The target is a cyclase from Lysobacter sp.

Target sequence: MHNEYIQVRYRVRDYARWRAVFDDDTVHQRKADVFVRHVLHDEKDPNQITLIAQIKNRAGPVSLSRRKNLDELIEKAGVLRDTVRYRWLGER

Starting minibinder sequence: MSEKEKRRAKLSFQVSFISTMLEGLERPGKKINDPEFHKKKAKLLKKVEKAEAVKGEDFTDEQLEEILASFEELFKFANANS

This is the structural model for those sequences.
Amino acid sequence: MHNEYIQVRYRVRDYARWRAVFDDDTVHQRKADVFVRHVLHDEKDPNQITLIAQIKNRAGPVSLSRRKNLDELIEKAGVLRDTVRYRWLGER
Amino acid sequence: MSEKEKRRAKLSFQVSFISTMLEGLERPGKKINDPEFHKKKAKLLKKVEKAEAVKGEDFTDEQLEEILASFEELFKFANANS
């Protein structure tokens, strides 16, 4: 599993609120070998988030999804759960 | 948001994640030919489909945990046989 990329898109209630929680969580993502390379938002709607993440360990995203505090983090960040979409990306 | 709506949103989020991770196991160049894997995957997808049909209204946290545990087991099986 070398250089696999995934696009993660979702809507948040408030960008600044979300960004603070997201920045705080970066160290945990890195420990799971998930490296967010781009943090983007729609030019006309800053609450529509797009992340490009590099995954170097297939177990990493699964372990992050099973964290006991995940629901608390999602609520604190204001992520709208039913808007979360993923797409595997190719390089080339 | 009601408890029912919270369970529905949580289910939608987890299903989207599970579906994506399963897709990742069989990306181009990564084929799993083991019939037992596909049997387990089909069983898991039936559980997911049933959960989606009720949209979390009759689903408990225990039932969601069962789906997640089944996913983790399938994921480990795939890694051991890939």

All structures and binding effects described here are computed, not measured.

The first trial makes the replacement F13Q in the binder's first helix, and predicted affinity increases. Phe13 rests against Ile74, Arg81 and Val84 of the target. Gln13 gives up Ile74 but keeps the others and adds hydrogen bonds to Arg81 and Tyr86. Nearby, binder Ala9 picks up target Asp82, while binder Ser16 loses its hydrogen bond to the Val84 backbone. The likely lesson is that this partly polar site suits an amide that can both pack and hydrogen-bond. F13Q joins the baseline.

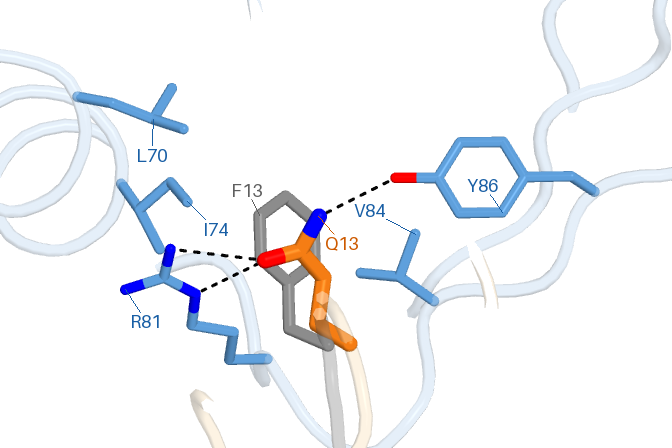
F13Q with the old side chain in gray, the new one in orange, and target Leu70, Ile74, Arg81, Val84 and Tyr86 in blue. These views use one predicted model apiece and draw its polar contacts as dashes; only those that persist from model to model count as bonds in the text.

With A9K, one turn earlier, the design ranks lower. Ala9 sits against target Arg81 and Asp82, whereas Lys9 touches only Asp82 and forms no salt bridge with it. A long, positive side chain may be awkward so near the arginine. The baseline keeps Ala9.

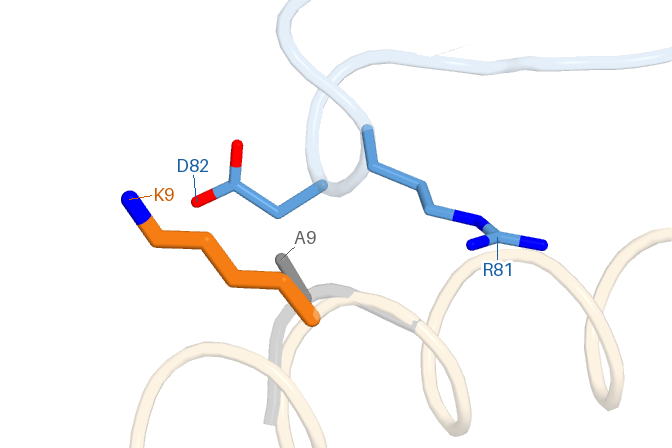
A9K beside target Arg81 and Asp82.

Pairing L22A with R27H is predicted to be harmless, though no improvement. Binder position 22 has no lasting contact with the target either way. Arg27 forms a salt bridge with target Glu4 and lies against Trp88, while His27 hydrogen-bonds to Glu4 and leans on Arg58. The binder also loses the Glu65 salt bridge to target Arg66 and the contact of Phe75 with target Arg58. Either these interactions matter little or the new ones offset them. Neither replacement is kept.

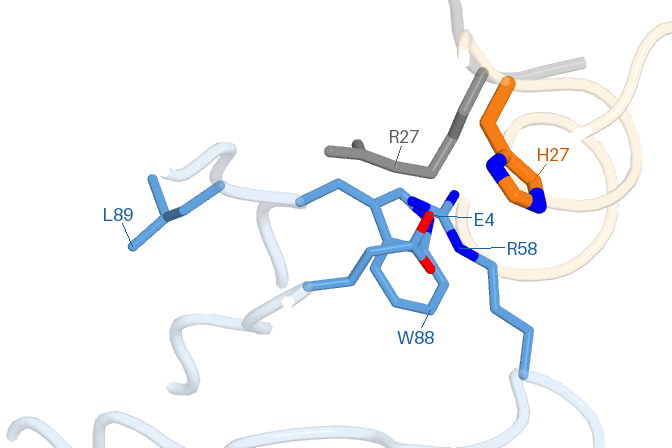
R27H among target Glu4, Arg58, Trp88 and Leu89.

The next trial combines F17I, R27H and L68M, and it ranks far lower. The variant has no reliably modelled binding position, so only the old contacts can guide us. Binder Phe17 lies across target Pro61, Val62, Ser65 and Tyr86, and Leu68, in the third helix, touches target Arg66. Since His27 was just tolerated, suspicion falls on the other replacements. A shorter, branched isoleucine may not cover the ring's broad footprint, but F17I is not tested alone. The baseline stands.

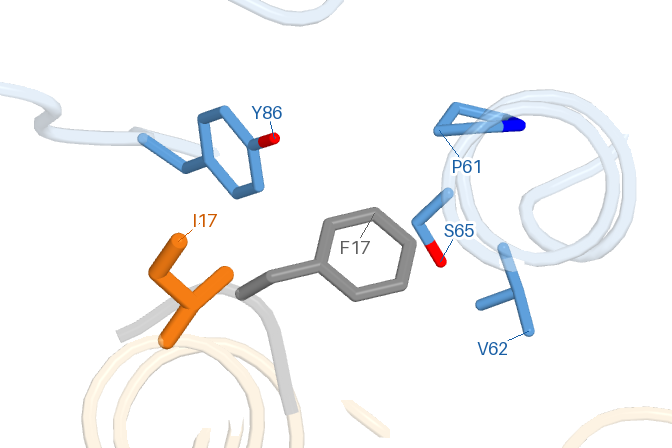
F17I with target Pro61, Val62, Ser65 and Tyr86.

Together, M21F, R27A and E65Q are predicted to impair binding. Binder Met21 touches target Trp88, and Phe21 extends that contact to Ile6, Ile55 and Pro61. However, Ala27 gives up the Glu4 salt bridge and the Trp88 contact, only grazing Arg58, and Gln65 trades the Arg66 salt bridge for a glancing touch. The lost charge pairs could outweigh the added packing, or the ring could be too bulky. The set is discarded.

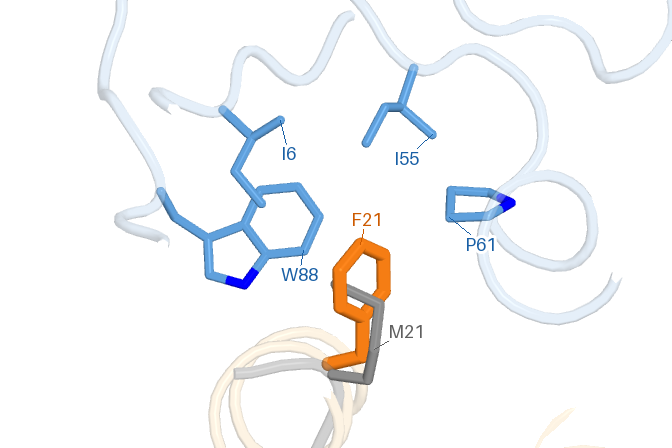
M21F with target Ile6, Ile55, Pro61 and Trp88.

K31R, in the first helix, and D58A, in a binder loop, come next, and the pair is predicted to be helpful. Neither position holds a steady contact with the target before or after. Elsewhere, binder Ser16 regains its hydrogen bond to the Val84 backbone and Leu68 meets target Val62 and Ser65, while Ala9 and Lys10 lose packing against target Arg81 and Asp71, respectively. These shifts give no clear explanation, and the effect may be indirect. Both replacements are carried forward.

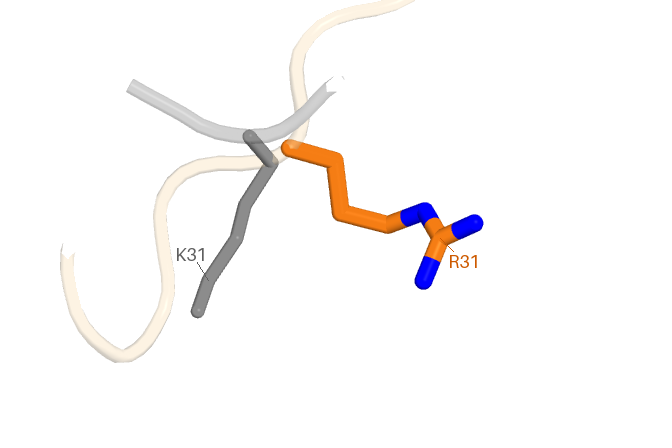
K31R, with no target residue close enough to be drawn.

S16A leaves predicted affinity about the same. Binder Ala16 cannot make the serine's hydrogen bond to the target's Val84 backbone, but it still sits against Tyr86. That bond has already come and gone between baselines, and it appears to contribute little. Ser16 stays.

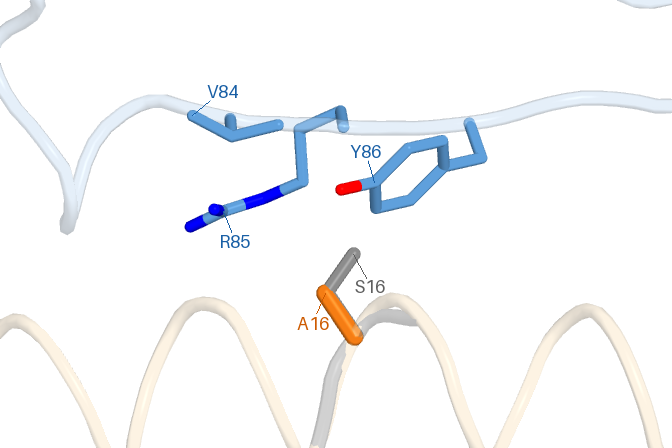
S16A alongside target Val84, Arg85 and Tyr86.

For N79F, near the end of the third helix, predicted affinity decreases. Asn79 touches Asn57 in a target loop, but Phe79 finds no stable partner, and binder Arg27 also loses contact with target Arg58. A large hydrophobic ring seems to have nothing to settle into at this polar edge, so the asparagine is retained.

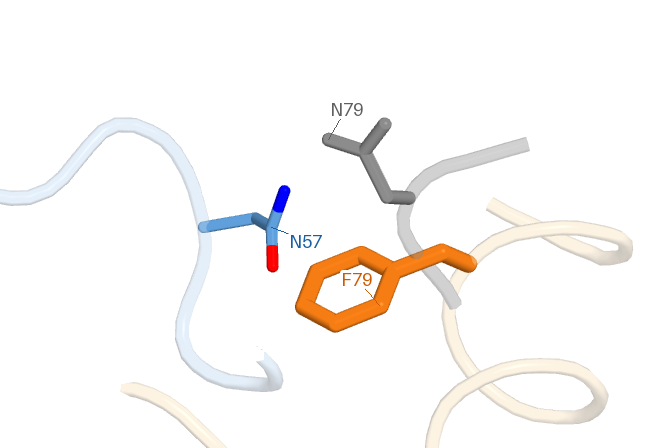
N79F near target Asn57.

A trial with S12Y, E72W and N79Y is predicted to be very harmful, and no dependable complex emerges. In the baseline, binder Ser12 touches target Asp82, Asn79 touches Asn57, and Glu72 lies against Val62 and Ser63 while forming a salt bridge with Arg66. Large aromatics at all of these sites remove the charge pair and could crowd the interface, though the blame cannot be divided. None is adopted.

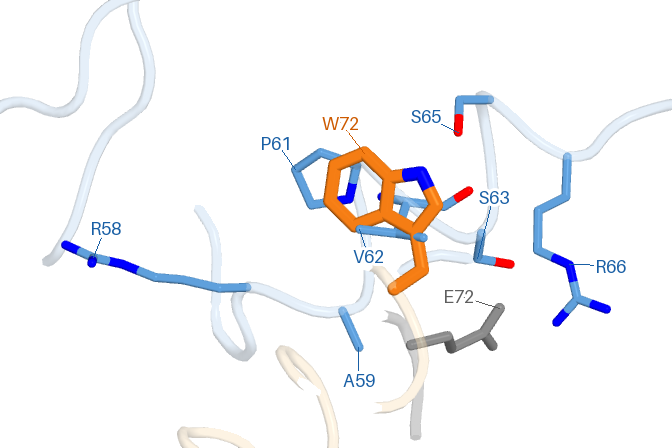
E72W, with the variant laid onto the earlier design's pose, near target Val62, Ser63 and Arg66.

When K10E, R27A and F75S are made together, predicted affinity decreases sharply. The model cannot place this binder with confidence. Binder Lys10 pairs with target Asp71, so a glutamate there would swap attraction for repulsion, although it might suit nearby Arg81. Ala27 cannot pair with target Glu4, and Ser75 lacks the ring that covers target Arg58, Ala59 and Val62. Any of these losses could contribute, and the baseline is unchanged.

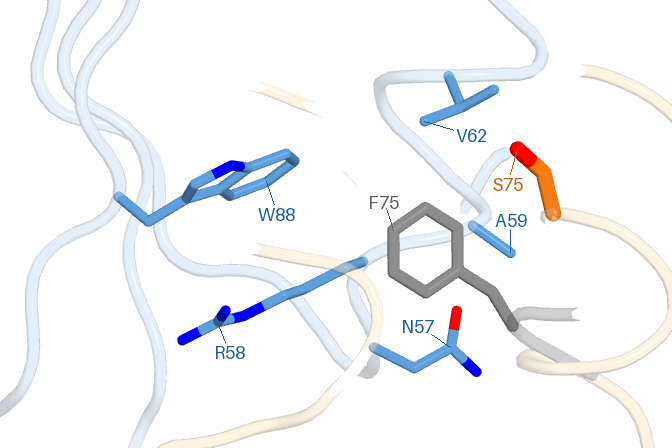
F75S with target Asn57, Arg58, Ala59, Val62 and Trp88.

The single replacement P28V is predicted to improve binding. Binder Pro28 has no steady target contact, whereas Val28 packs against target Arg58. Its neighbour Arg27 lets go of both Glu4 and Arg58, which suggests that the Glu4 salt bridge is dispensable. The gain may come from the new packing, or from removing a proline, which lacks the backbone NH used in helical hydrogen bonding. Val28 becomes part of the baseline.

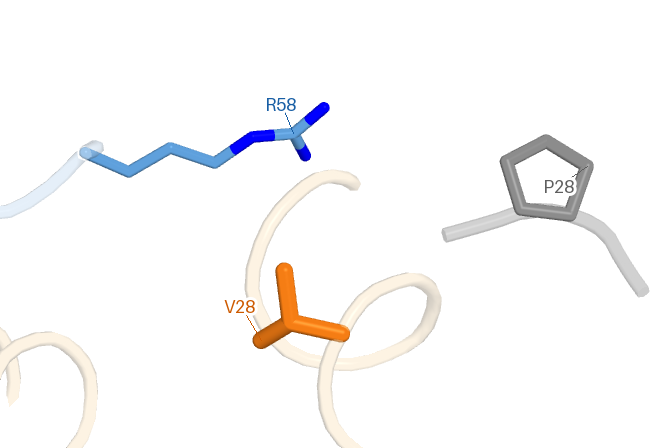
P28V beside target Arg58, with the old binder laid onto the new pose.

E65D ranks level with the baseline. Binder Asp65 is shorter than glutamate but still forms the salt bridge with target Arg66, whose long, flexible side chain can presumably reach either acid. The baseline keeps Glu65.

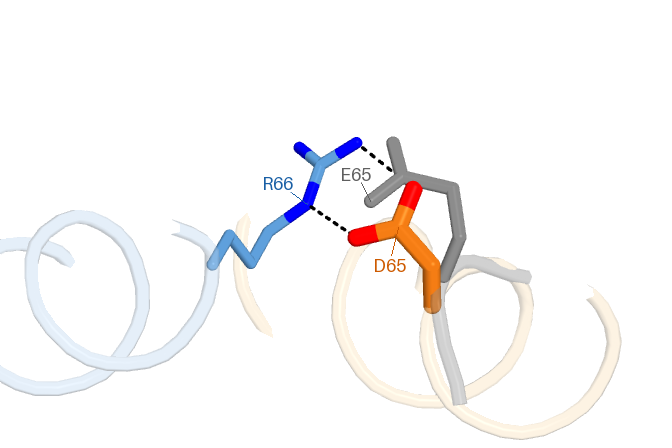
E65D next to target Arg66.

Combining K10W, Q13Y and G24D is predicted to impair binding severely. Binder Trp10 touches target Leu70, Asp71 and Arg81 but loses the Asp71 salt bridge. Tyr13 reaches Leu70 and Ile74 and keeps the Tyr86 hydrogen bond, but not the one to Arg81. Asp24 trades glycine's backbone hydrogen bond to target Arg58 for a salt bridge and touches Trp88, yet it also approaches the like-charged Glu4. Binder Ser16 and Asn79 lose their contacts with Tyr86 and Asn57. Added bulk plausibly disturbs the fit, and broader contact does not compensate. All three are dropped.

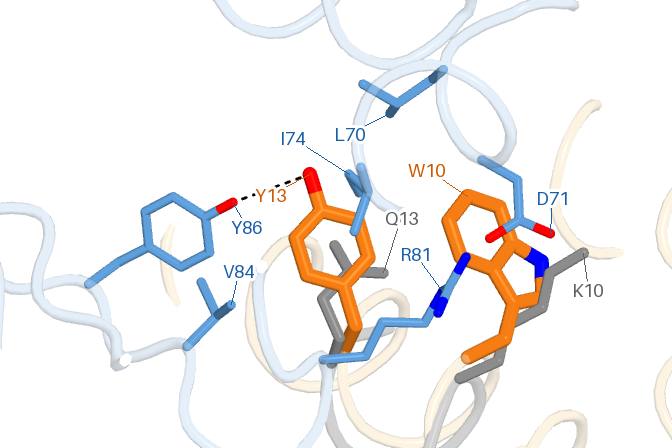
Q13Y and K10W among target Leu70, Asp71, Ile74, Arg81, Val84 and Tyr86.

With A9S and F71Y, the design ranks much lower and has no trustworthy bound arrangement. Each replacement adds just a hydroxyl: to binder Ala9, which touches target Asp82, and to Phe71, which touches target Val62. Burying a hydroxyl without a partner is costly and could be the trouble at either site, but that is conjecture. The pair is not kept.

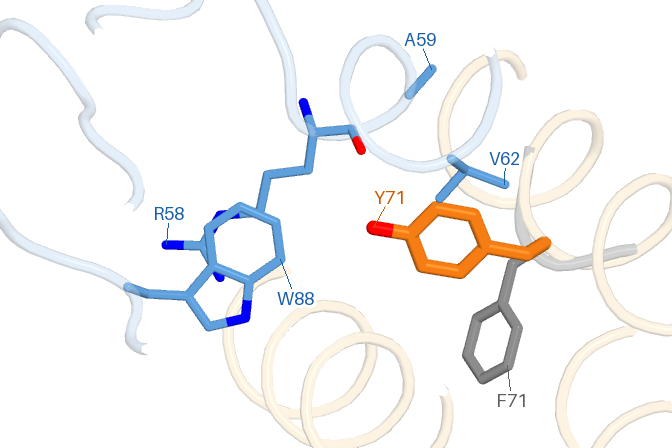
F71Y, with the variant laid onto the earlier design's pose, near target Arg58, Ala59, Val62 and Trp88.

T20E together with A69Q is predicted to be neutral. Binder Glu20 loses threonine's hydrogen bond to the target's Tyr86 backbone, gains one to the Trp88 backbone, and adds Arg87 to its packing against both aromatics. Gln69 makes fuller contact with target Arg66 than alanine does, and binder Phe75 reaches Trp88. This target strand seems to accept more than one polar partner, but the extra contacts bring no net benefit, and the baseline stays as it is.

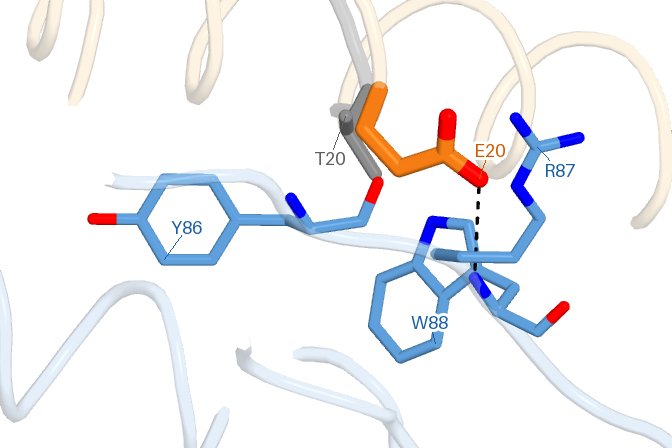
T20E along target Tyr86, Arg87 and Trp88.

Making A9L and N79T brings a large decrease in predicted affinity, with no credible placement on the target. Leucine may crowd the spot where binder Ala9 meets target Asp82. Threonine, shorter and less suited to helices than many residues, may disturb the spot where Asn79 meets target Asn57. Both positions have also fared poorly when changed alone, so neither can be singled out. Both replacements are set aside.

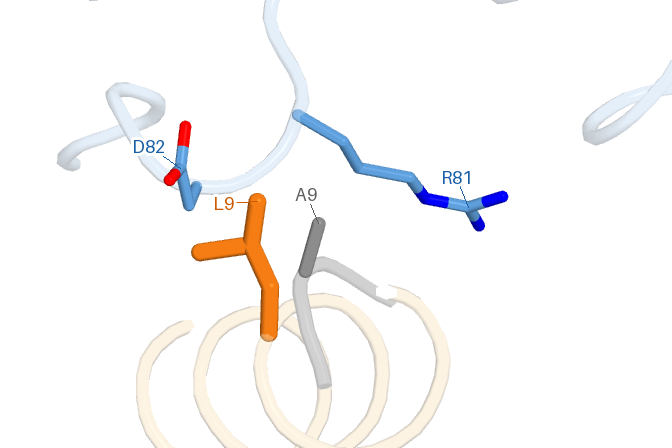
A9L, with the variant laid onto the earlier design's pose, beside target Arg81 and Asp82.

A trial of L22A, V54S and E65D ranks higher. Binder positions 22 and 54, the latter in the second helix, stay clear of the target. Asp65 preserves the salt bridge to target Arg66, and binder Thr20 loses its hydrogen bond to the Tyr86 backbone. The contacts do not account for the gain. L22A and E65D appeared earlier in neutral trials, which hints at V54S, but it is never isolated. All three enter the baseline.

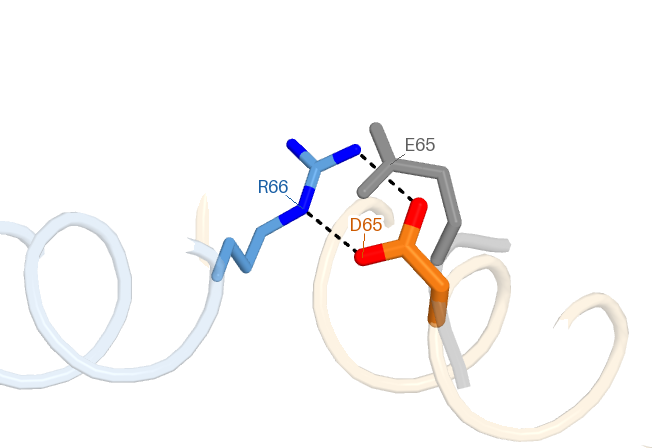
E65D with target Arg66.

That design is the best overall. It carries F13Q, L22A, P28V, K31R, V54S, D58A and E65D, ranks far higher than the start, and has a confidently predicted interface.

Final sequence: MSEKEKRRAKLSQQVSFISTMAEGLERVGKRINDPEFHKKKAKLLKKVEKAEASKGEAFTDEQLDEILASFEELFKFANANS

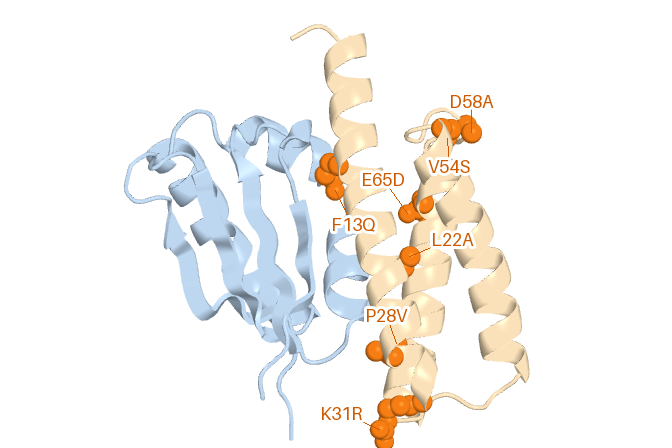
The whole final complex, with the target in pale blue, the binder in pale orange and side chains that differ from the start as orange spheres.

For this target, the predictions favor a hydrophobic centre with a polar rim. Binder Phe17, Met21, Phe71 and Phe75 cover the surface around target Val62, Tyr86 and Trp88. Every variant that alters one of them ranks lower, although always with other replacements present. The clearest single gains are a hydrogen-bonding glutamine at binder position 13, facing target Arg81 and Tyr86, and valine in place of proline at 28, against target Arg58.

Around the rim, the predictions favor keeping a positive side chain at binder position 10 for target Asp71, and acids at 65 and 72 for target Arg66, with either acid serving at 65. They also favor alanine at 9 and asparagine at 79, and the best design retains small residues at 12 and 24. Positions 16, 20 and 27 allow some variation. What they discourage is lysine at 9, phenylalanine at 79, and loading the rim with aromatics at the expense of polar pairings. More contacts alone do not ensure higher predicted affinity, while replacements away from the interface can be worth trying.